# Editing a minibinder against L-2,4-diaminobutyric acid acetyltransferase

Target, L-2,4-diaminobutyric acid acetyltransferase: MLTPIAPSTPSTTTAFRPPTVADGGELWRIATDSKTLDVNTSYAYLLWARDYARTSILAEVDGSPAGFVTGYVRPDAPHTLMIWQVAVDDAYRGQRIALRMLQALTDQVGDVTTMETTITDDNAASIGLFTRFAQERGASISRHDLFESAHFPDDHDAERLYRIGPLR

Starting binder: MKEEEIEFIKKILEEAKDIYNMSADQLYDFLDAFTKEEQRLMLELLIEKVEKGEIKPKTAENILEIYKELNQ

Computed backbone of the complex, before any changes:
């Protein structure tokens, strides 16, 4: 960084907001660029941005999309927020955006006491992220079997359920 | 850092055993959930394992490079 002093103070703004349909293409791009996510069709991200906006979050840094969380409240557990995907654009590393998105999303939804997500055993970044989130919320985190490898019709590792709560 | 915070960091590293096989991108993503002070401790603990020969050469190289960058 050739000029870290002048622009590093109040010139960088990170905002968190629900996505809209107009954001769907950027959600897809960020997911695709991550290389670590199961990328869904672009249609899935448009659908999520429309119908699950209230349980999802987009992070913007100086107006540019920097990351997202897609989630939903479980139909059979109305106080449980299920996190489907978390992604941060590589260009925006170093700002703890993933953690900050989970905090903002939890505050946005407001009426949930439990967060759930699934993580494969080799995804240390996600395990660390959700463990840190639980610690910051003063919540417990626990790991359970859910989607076994044999449930998948392709060669897919088991997806373990991580449950975080009670949220504060 | 308080001792309680240090033990939390050690527990996270023990639970994330696949960190020993991470690419540089995966290491940056893992560390980005934590403060710089926490990142420094994590990397110092990982360097102990590098010195014992417990980490693959490529990942060891990445750990050492990221630690060097953090301390600049």

All structures and changes in binding described here are computed predictions, not measurements.

## Design 1

Bearing Glu38Gln, the binder is predicted to bind far less strongly. Glu38, in its third helix, forms a salt bridge with target Arg132. Glutamine has a similar size but no charge, so losing that attraction is the likely cost, although the variant cannot be placed reliably on the target.

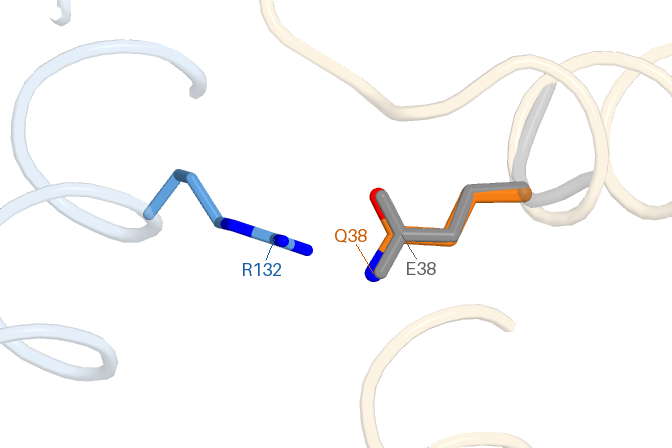
Glu38Gln overlaid on the earlier pose near Arg132, with the old side chain gray, the new one orange and target residues blue. Here and below, any dashes link polar atoms that lie close in one sampled model; the description keeps to bonds found in a majority of the models.

## Design 2

With Phe8Tyr, predicted binding suffers badly. Phe8, in the binder's first helix, lies against Thr131, Arg132 and Gln135 on a target helix. The added hydroxyl may fit poorly there, but the modelled complex is too uncertain to tell.

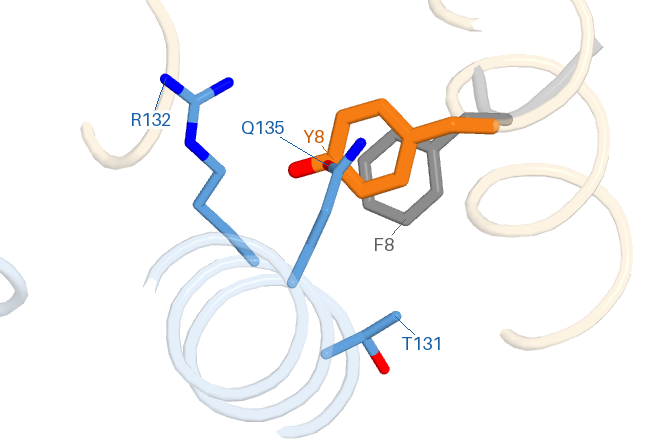
Phe8Tyr beside target Thr131, Arg132 and Gln135.

## Design 3

Carrying Asp25Glu/Phe30Val, the binder is probably much weaker than the baseline. Both sites are in its second helix: Asp25 makes a salt bridge and a backbone hydrogen bond with target Arg93, while Phe30 covers target Ala124 and Ala125. A longer acid could upset the first pairing, and valine could leave the alanines exposed. No dependable complex emerges, and either edit could be responsible.

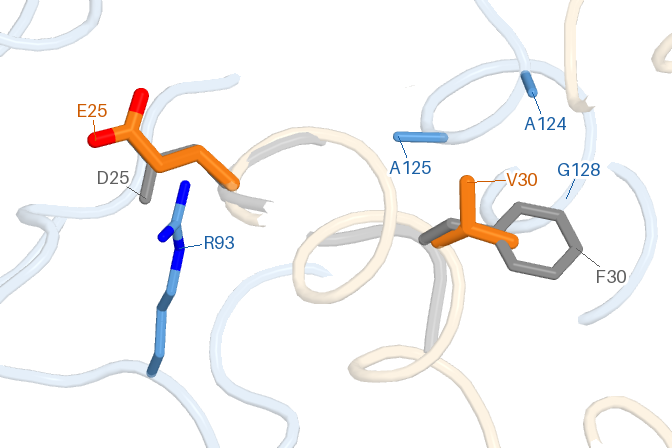
Asp25Glu/Phe30Val with target Arg93, Ala124, Ala125 and Gly128.

## Design 4

Predicted affinity after Phe8Trp/Asp32Ile is sharply reduced. Tryptophan needs more room than phenylalanine. In the second helix, Asp32 hydrogen-bonds to the target's loop backbone at Gly94, Gln95 and Arg96, which an isoleucine side chain cannot do. Both explanations are tentative, since the binder's position becomes uncertain.

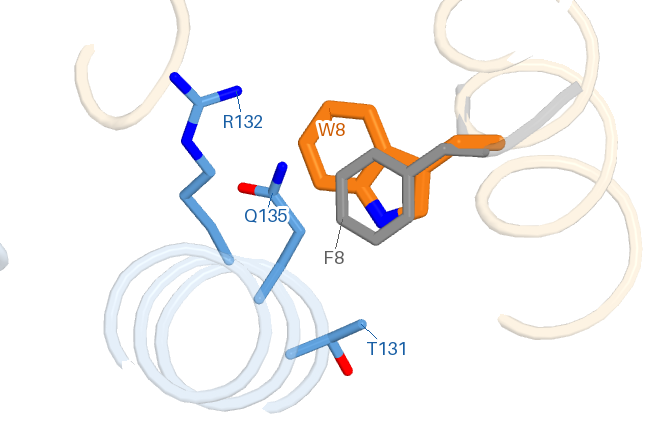
Phe8Trp overlaid on the earlier pose near target Thr131, Arg132 and Gln135.

## Design 5

Judged against the baseline, Phe8Lys/Ile12Val improves predicted binding. Lys8 gives up the ring's contacts with target Thr131 and Arg132, but stays against Gln135 and gains a backbone hydrogen bond with it. One turn along, the smaller Val12 keeps target Thr131 and adds Gly128.

Elsewhere, binder Phe30 picks up Gly128 as Phe34 loses it, and binder Ala33 loses its hydrogen bond to target Arg96. Slimmer side chains may let the first helix settle more comfortably, though neither edit can take the credit alone. Both enter the baseline.

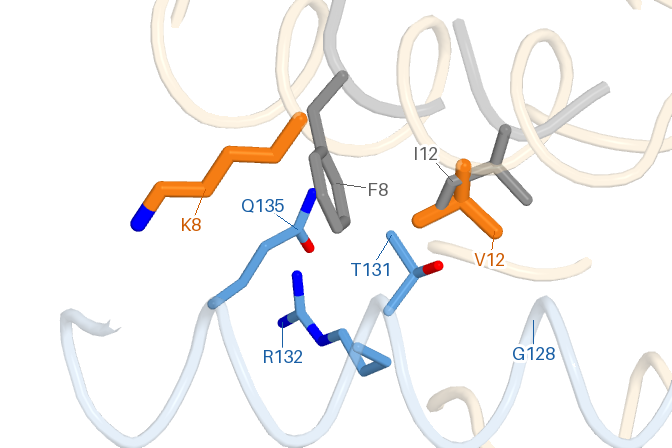
Phe8Lys/Ile12Val with target Gly128, Thr131, Arg132 and Gln135.

## Design 6

Honestly, the Asp29His/Thr35Met mutant looks like a big step backward in the prediction. Asp29, in the second helix, sits near the like-charged target Asp90 but also forms a salt bridge with Arg93. Histidine would probably give up that bridge along with the repulsion, while methionine enlarges a loop residue that only grazes target Arg96. With no trustworthy structure, the cause stays open.

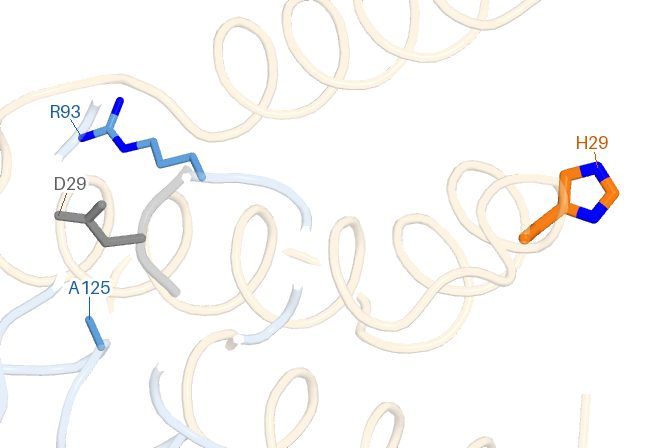
Asp29His overlaid on the earlier pose near target Arg93 and Ala125.

## Design 7

Bearing Phe30Ala/Thr35Ile, the binder is expected to hold the target far less strongly. Alanine removes the ring covering target Ala124, Ala125 and Gly128, small residues whose flat surface plausibly needs a large partner. But Thr35 also loses its hydroxyl near target Arg96, and the placement is too doubtful to tell which matters.

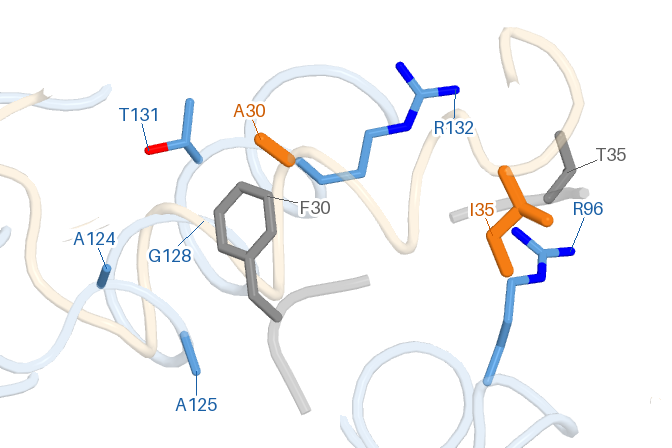
Phe30Ala/Thr35Ile overlaid on the earlier pose with target Arg96, Ala124, Ala125, Gly128, Thr131 and Arg132.

## Design 8

With Tyr20Asp/Glu65Lys, predicted binding improves. Neither position 20, in a loop, nor position 65, in the fourth helix, touches the target consistently before or after. Binder Lys17, however, now meets target Asp121 and Ile127, while binder Asp32 loses its hydrogen bonds to Gln95 and Arg96. The effect seems indirect, perhaps a reshaping of the loop holding Lys17. Both edits carry forward.

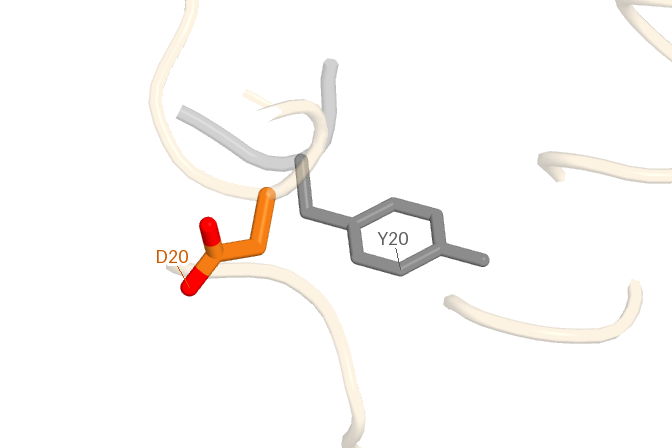
Tyr20Asp, with no target residue close enough to be drawn.

## Design 9

Carrying Asp32Asn/Ala33Ile, the binder is probably far weaker than the baseline. Asn32 still touches target Arg93, but its hydrogen bond to Gly94 now runs backbone to backbone. Ile33 extends alanine's contact with target Leu129 to Leu99 and Ala125.

Despite these and other added contacts, binder Lys17 leaves target Asp121 and Ile127, and binder Asp18 leaves target Asp122. Extra bulk may lever that loop away, or the lost charge at position 32 may matter.

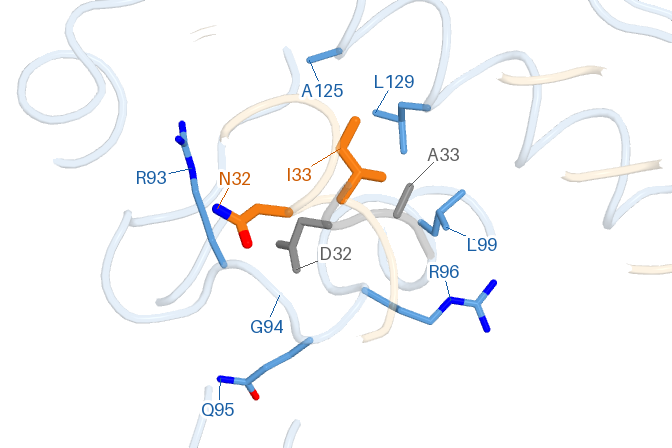
Asp32Asn/Ala33Ile with target Arg93, Gly94, Gln95, Arg96, Leu99, Ala125 and Leu129.

## Design 10

Predicted affinity after Lys8Leu is reduced. Leucine touches target Thr131 as well as Gln135, but the backbone hydrogen bond with Gln135 disappears. Binder Lys17 gains a backbone bond with target Asp121 yet loses Ile127, Phe30 loses target Gly128, and Asp18 moves close to the like-charged target Asp122. A flexible side chain with a polar tip seems to suit position 8 better than this hydrophobic one.

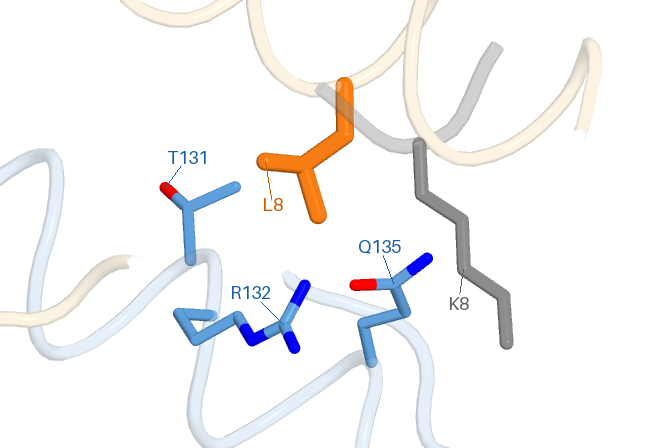
Lys8Leu beside target Thr131, Arg132 and Gln135.

## Design 11

Judged against the baseline, Asp18Lys confers improved binding in the model. Asp18, in the loop after the first helix, rests against target Asp122, acid facing acid. Lysine keeps that contact and reaches Asp121 too. No salt bridge is seen, but a positive charge should suit this acidic target loop. Lys18 joins the baseline.

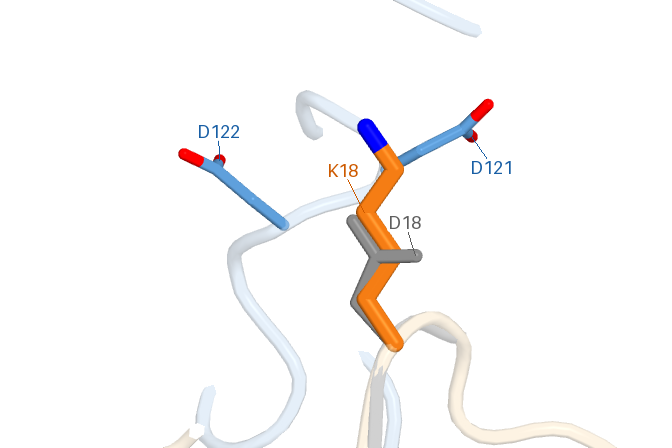
Asp18Lys beside target Asp121 and Asp122.

## Design 12

Honestly, the Lys8Glu/Ala16Met mutant looks like a major step backward in predicted binding. Glutamate reverses the charge beside target Gln135. Methionine adds length in the binder's loop, where Ala16 just brushes target Ala124 and Ile127 and there may be little room. The model settles on no reliable arrangement, so neither edit can be singled out.

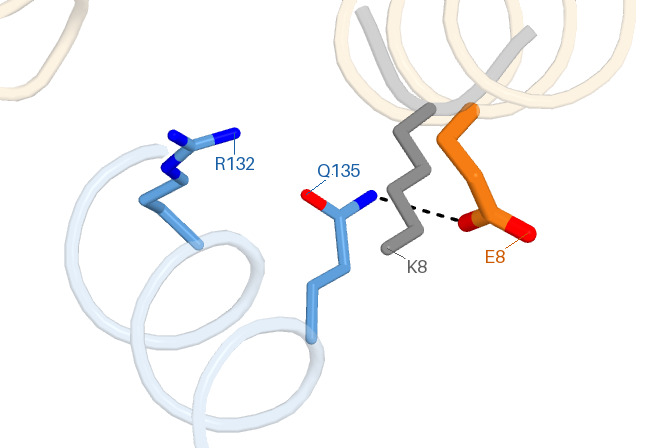
Lys8Glu near target Arg132 and Gln135.

## Design 13

Bearing Phe30Tyr, the binder is predicted to bind far less strongly. The ring still covers target Ala124, Ala125 and Gly128, and binder Asp25 even gains packing against target Arg93, so the contacts do not explain the drop. Burying a hydroxyl without a hydrogen-bond partner is one possible cost.

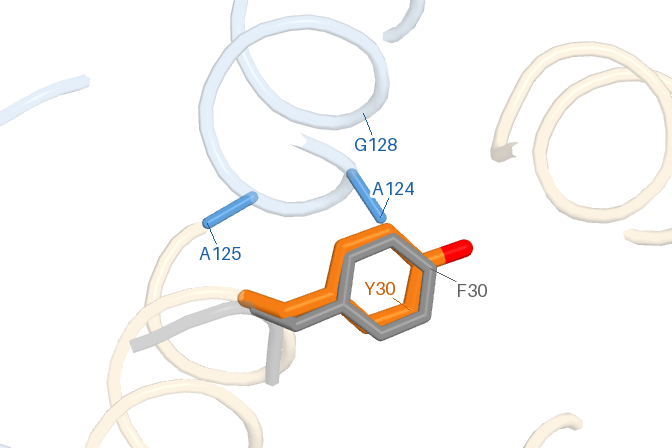
Phe30Tyr against target Ala124, Ala125 and Gly128.

## Design 14

With Lys8Gln/Met22Tyr, expected binding suffers greatly. Glutamine shortens and neutralizes the side chain at target Gln135, while tyrosine puts a rigid ring where flexible Met22, in the binder's loop, skims target Ala124. Either could disturb the fit, and the resulting complex is too uncertain to interpret.

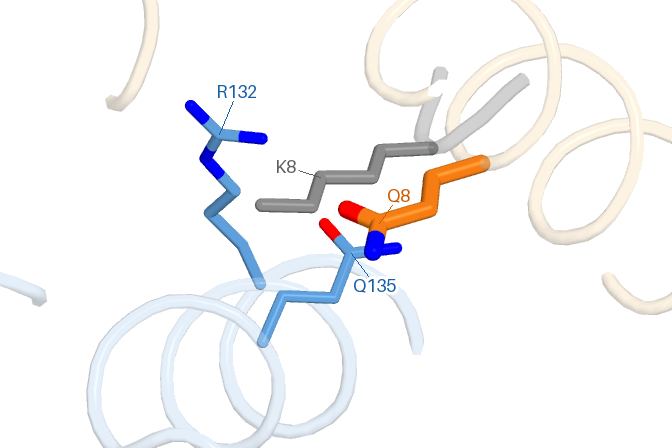
Lys8Gln overlaid on the earlier pose near target Arg132 and Gln135.

## Design 15

Carrying Ala33Tyr, the binder is probably much weaker than the baseline. Tyrosine keeps alanine's contact with target Leu129, adds Gly128 and hydrogen-bonds to the backbone of Ala125. Binder Asp32 also regains its bond to target Arg96.

Yet binder Lys17 loses target Asp121 and Ile127, while escaping the like-charged Arg143. This echoes the design containing Ala33Ile, suggesting that bulk here buys local contacts at the expense of the wider fit.

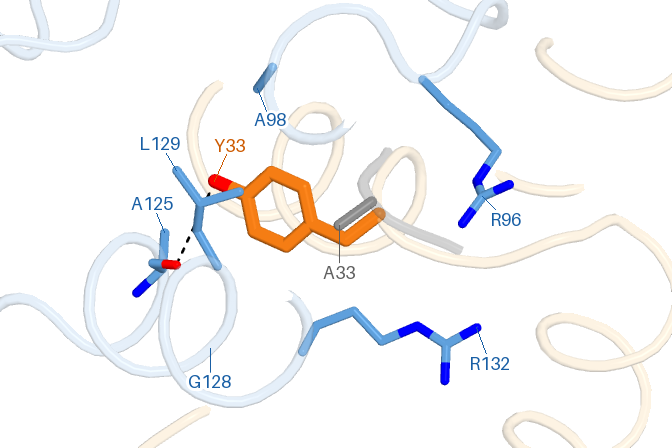
Ala33Tyr with target Arg96, Ala98, Ala125, Gly128, Leu129 and Arg132.

## Design 16

Predicted affinity after Ala16Arg/Phe34Ile is greatly reduced. Arginine may crowd target Ala124 and Ile127. Isoleucine removes the ring, just past the binder's second helix, that lies against target Arg132, and aromatic faces often suit arginine. No credible placement is found to distinguish these possibilities.

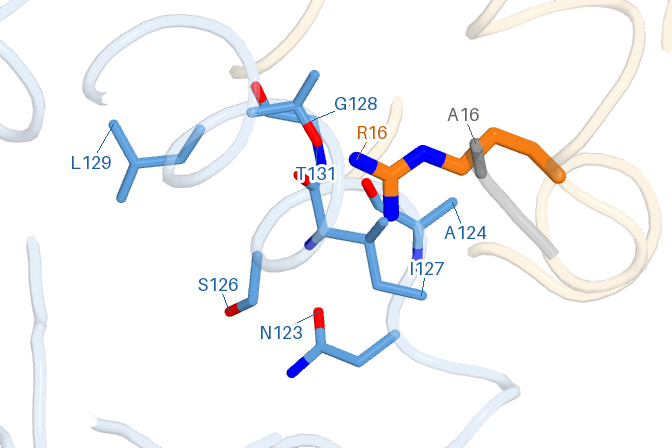
Ala16Arg overlaid on the earlier pose beside the target stretch from Asn123 to Thr131, including Ala124 and Ile127.

## Design 17

Judged against the baseline, Ile19Tyr confers greatly diminished binding in the model. Either side chain at this loop position only grazes target Ala124. Binder Met22 gains contact with Ala124 and Asp32 with target Gly94, but Lys17 again loses target Asp121 and Ile127. The ring may distort the binder's loop while offering the target little itself.

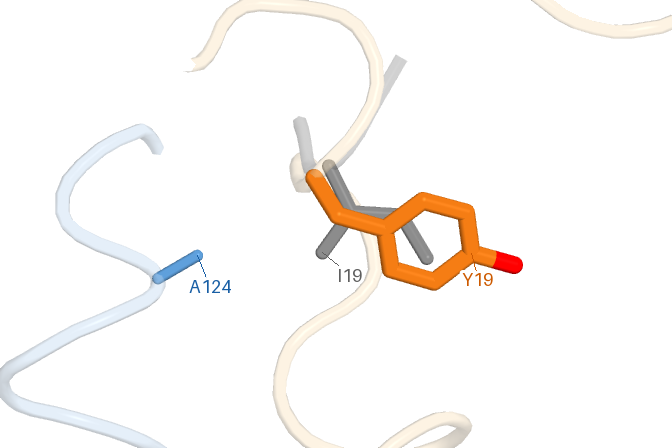
Ile19Tyr near target Ala124.

## What this target wants

The best design is Design 11, carrying Phe8Lys/Ile12Val/Asp18Lys/Tyr20Asp/Glu65Lys. It is predicted to bind far better than the starting binder, with a confidently modelled interface.

Final binder: MKEEEIEKIKKVLEEAKKIDNMSADQLYDFLDAFTKEEQRLMLELLIEKVEKGEIKPKTAENILKIYKELNQ

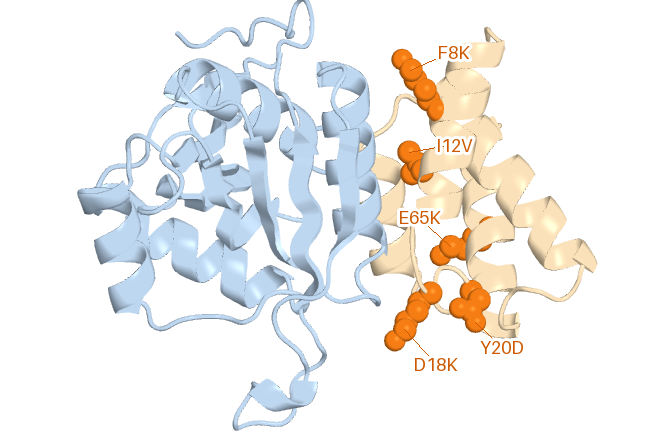
The final complex, with the target pale blue, the binder pale orange and side chains that differ from the start shown as orange spheres.

The predictions favor acids facing the target's arginines: binder Asp25 and Asp29 at Arg93, and Glu38 at Arg132. Only Glu38 was tested alone. Binder Tyr28 and Asp32 also lie against Arg93, with Asp32 bonding to the Gly94 backbone, while Phe34 and Thr35 meet target Arg132 and Arg96 respectively.

Along the target helix, they favor phenylalanine at binder position 30 over Ala124, Ala125 and Gly128, a small alanine at 33 against Leu129, and Lys8 together with Val12 at Gln135 and Thr131. At the target's acidic loop, they favor Lys18 facing Asp121 and Asp122, with binder Lys17 held against Asp121 and Ile127. Asp20 and Lys65 appear to help indirectly, as a pair.

The predictions argue against neutralizing Glu38, adding a hydroxyl to Phe30, putting tyrosine or leucine at position 8, and adding bulk at 19 or 33. Larger residues at 16, 22 and 35 are also suspect, though they were only tried alongside other edits. Extra local contacts are a poor guide when the rest of the interface shifts to accommodate them.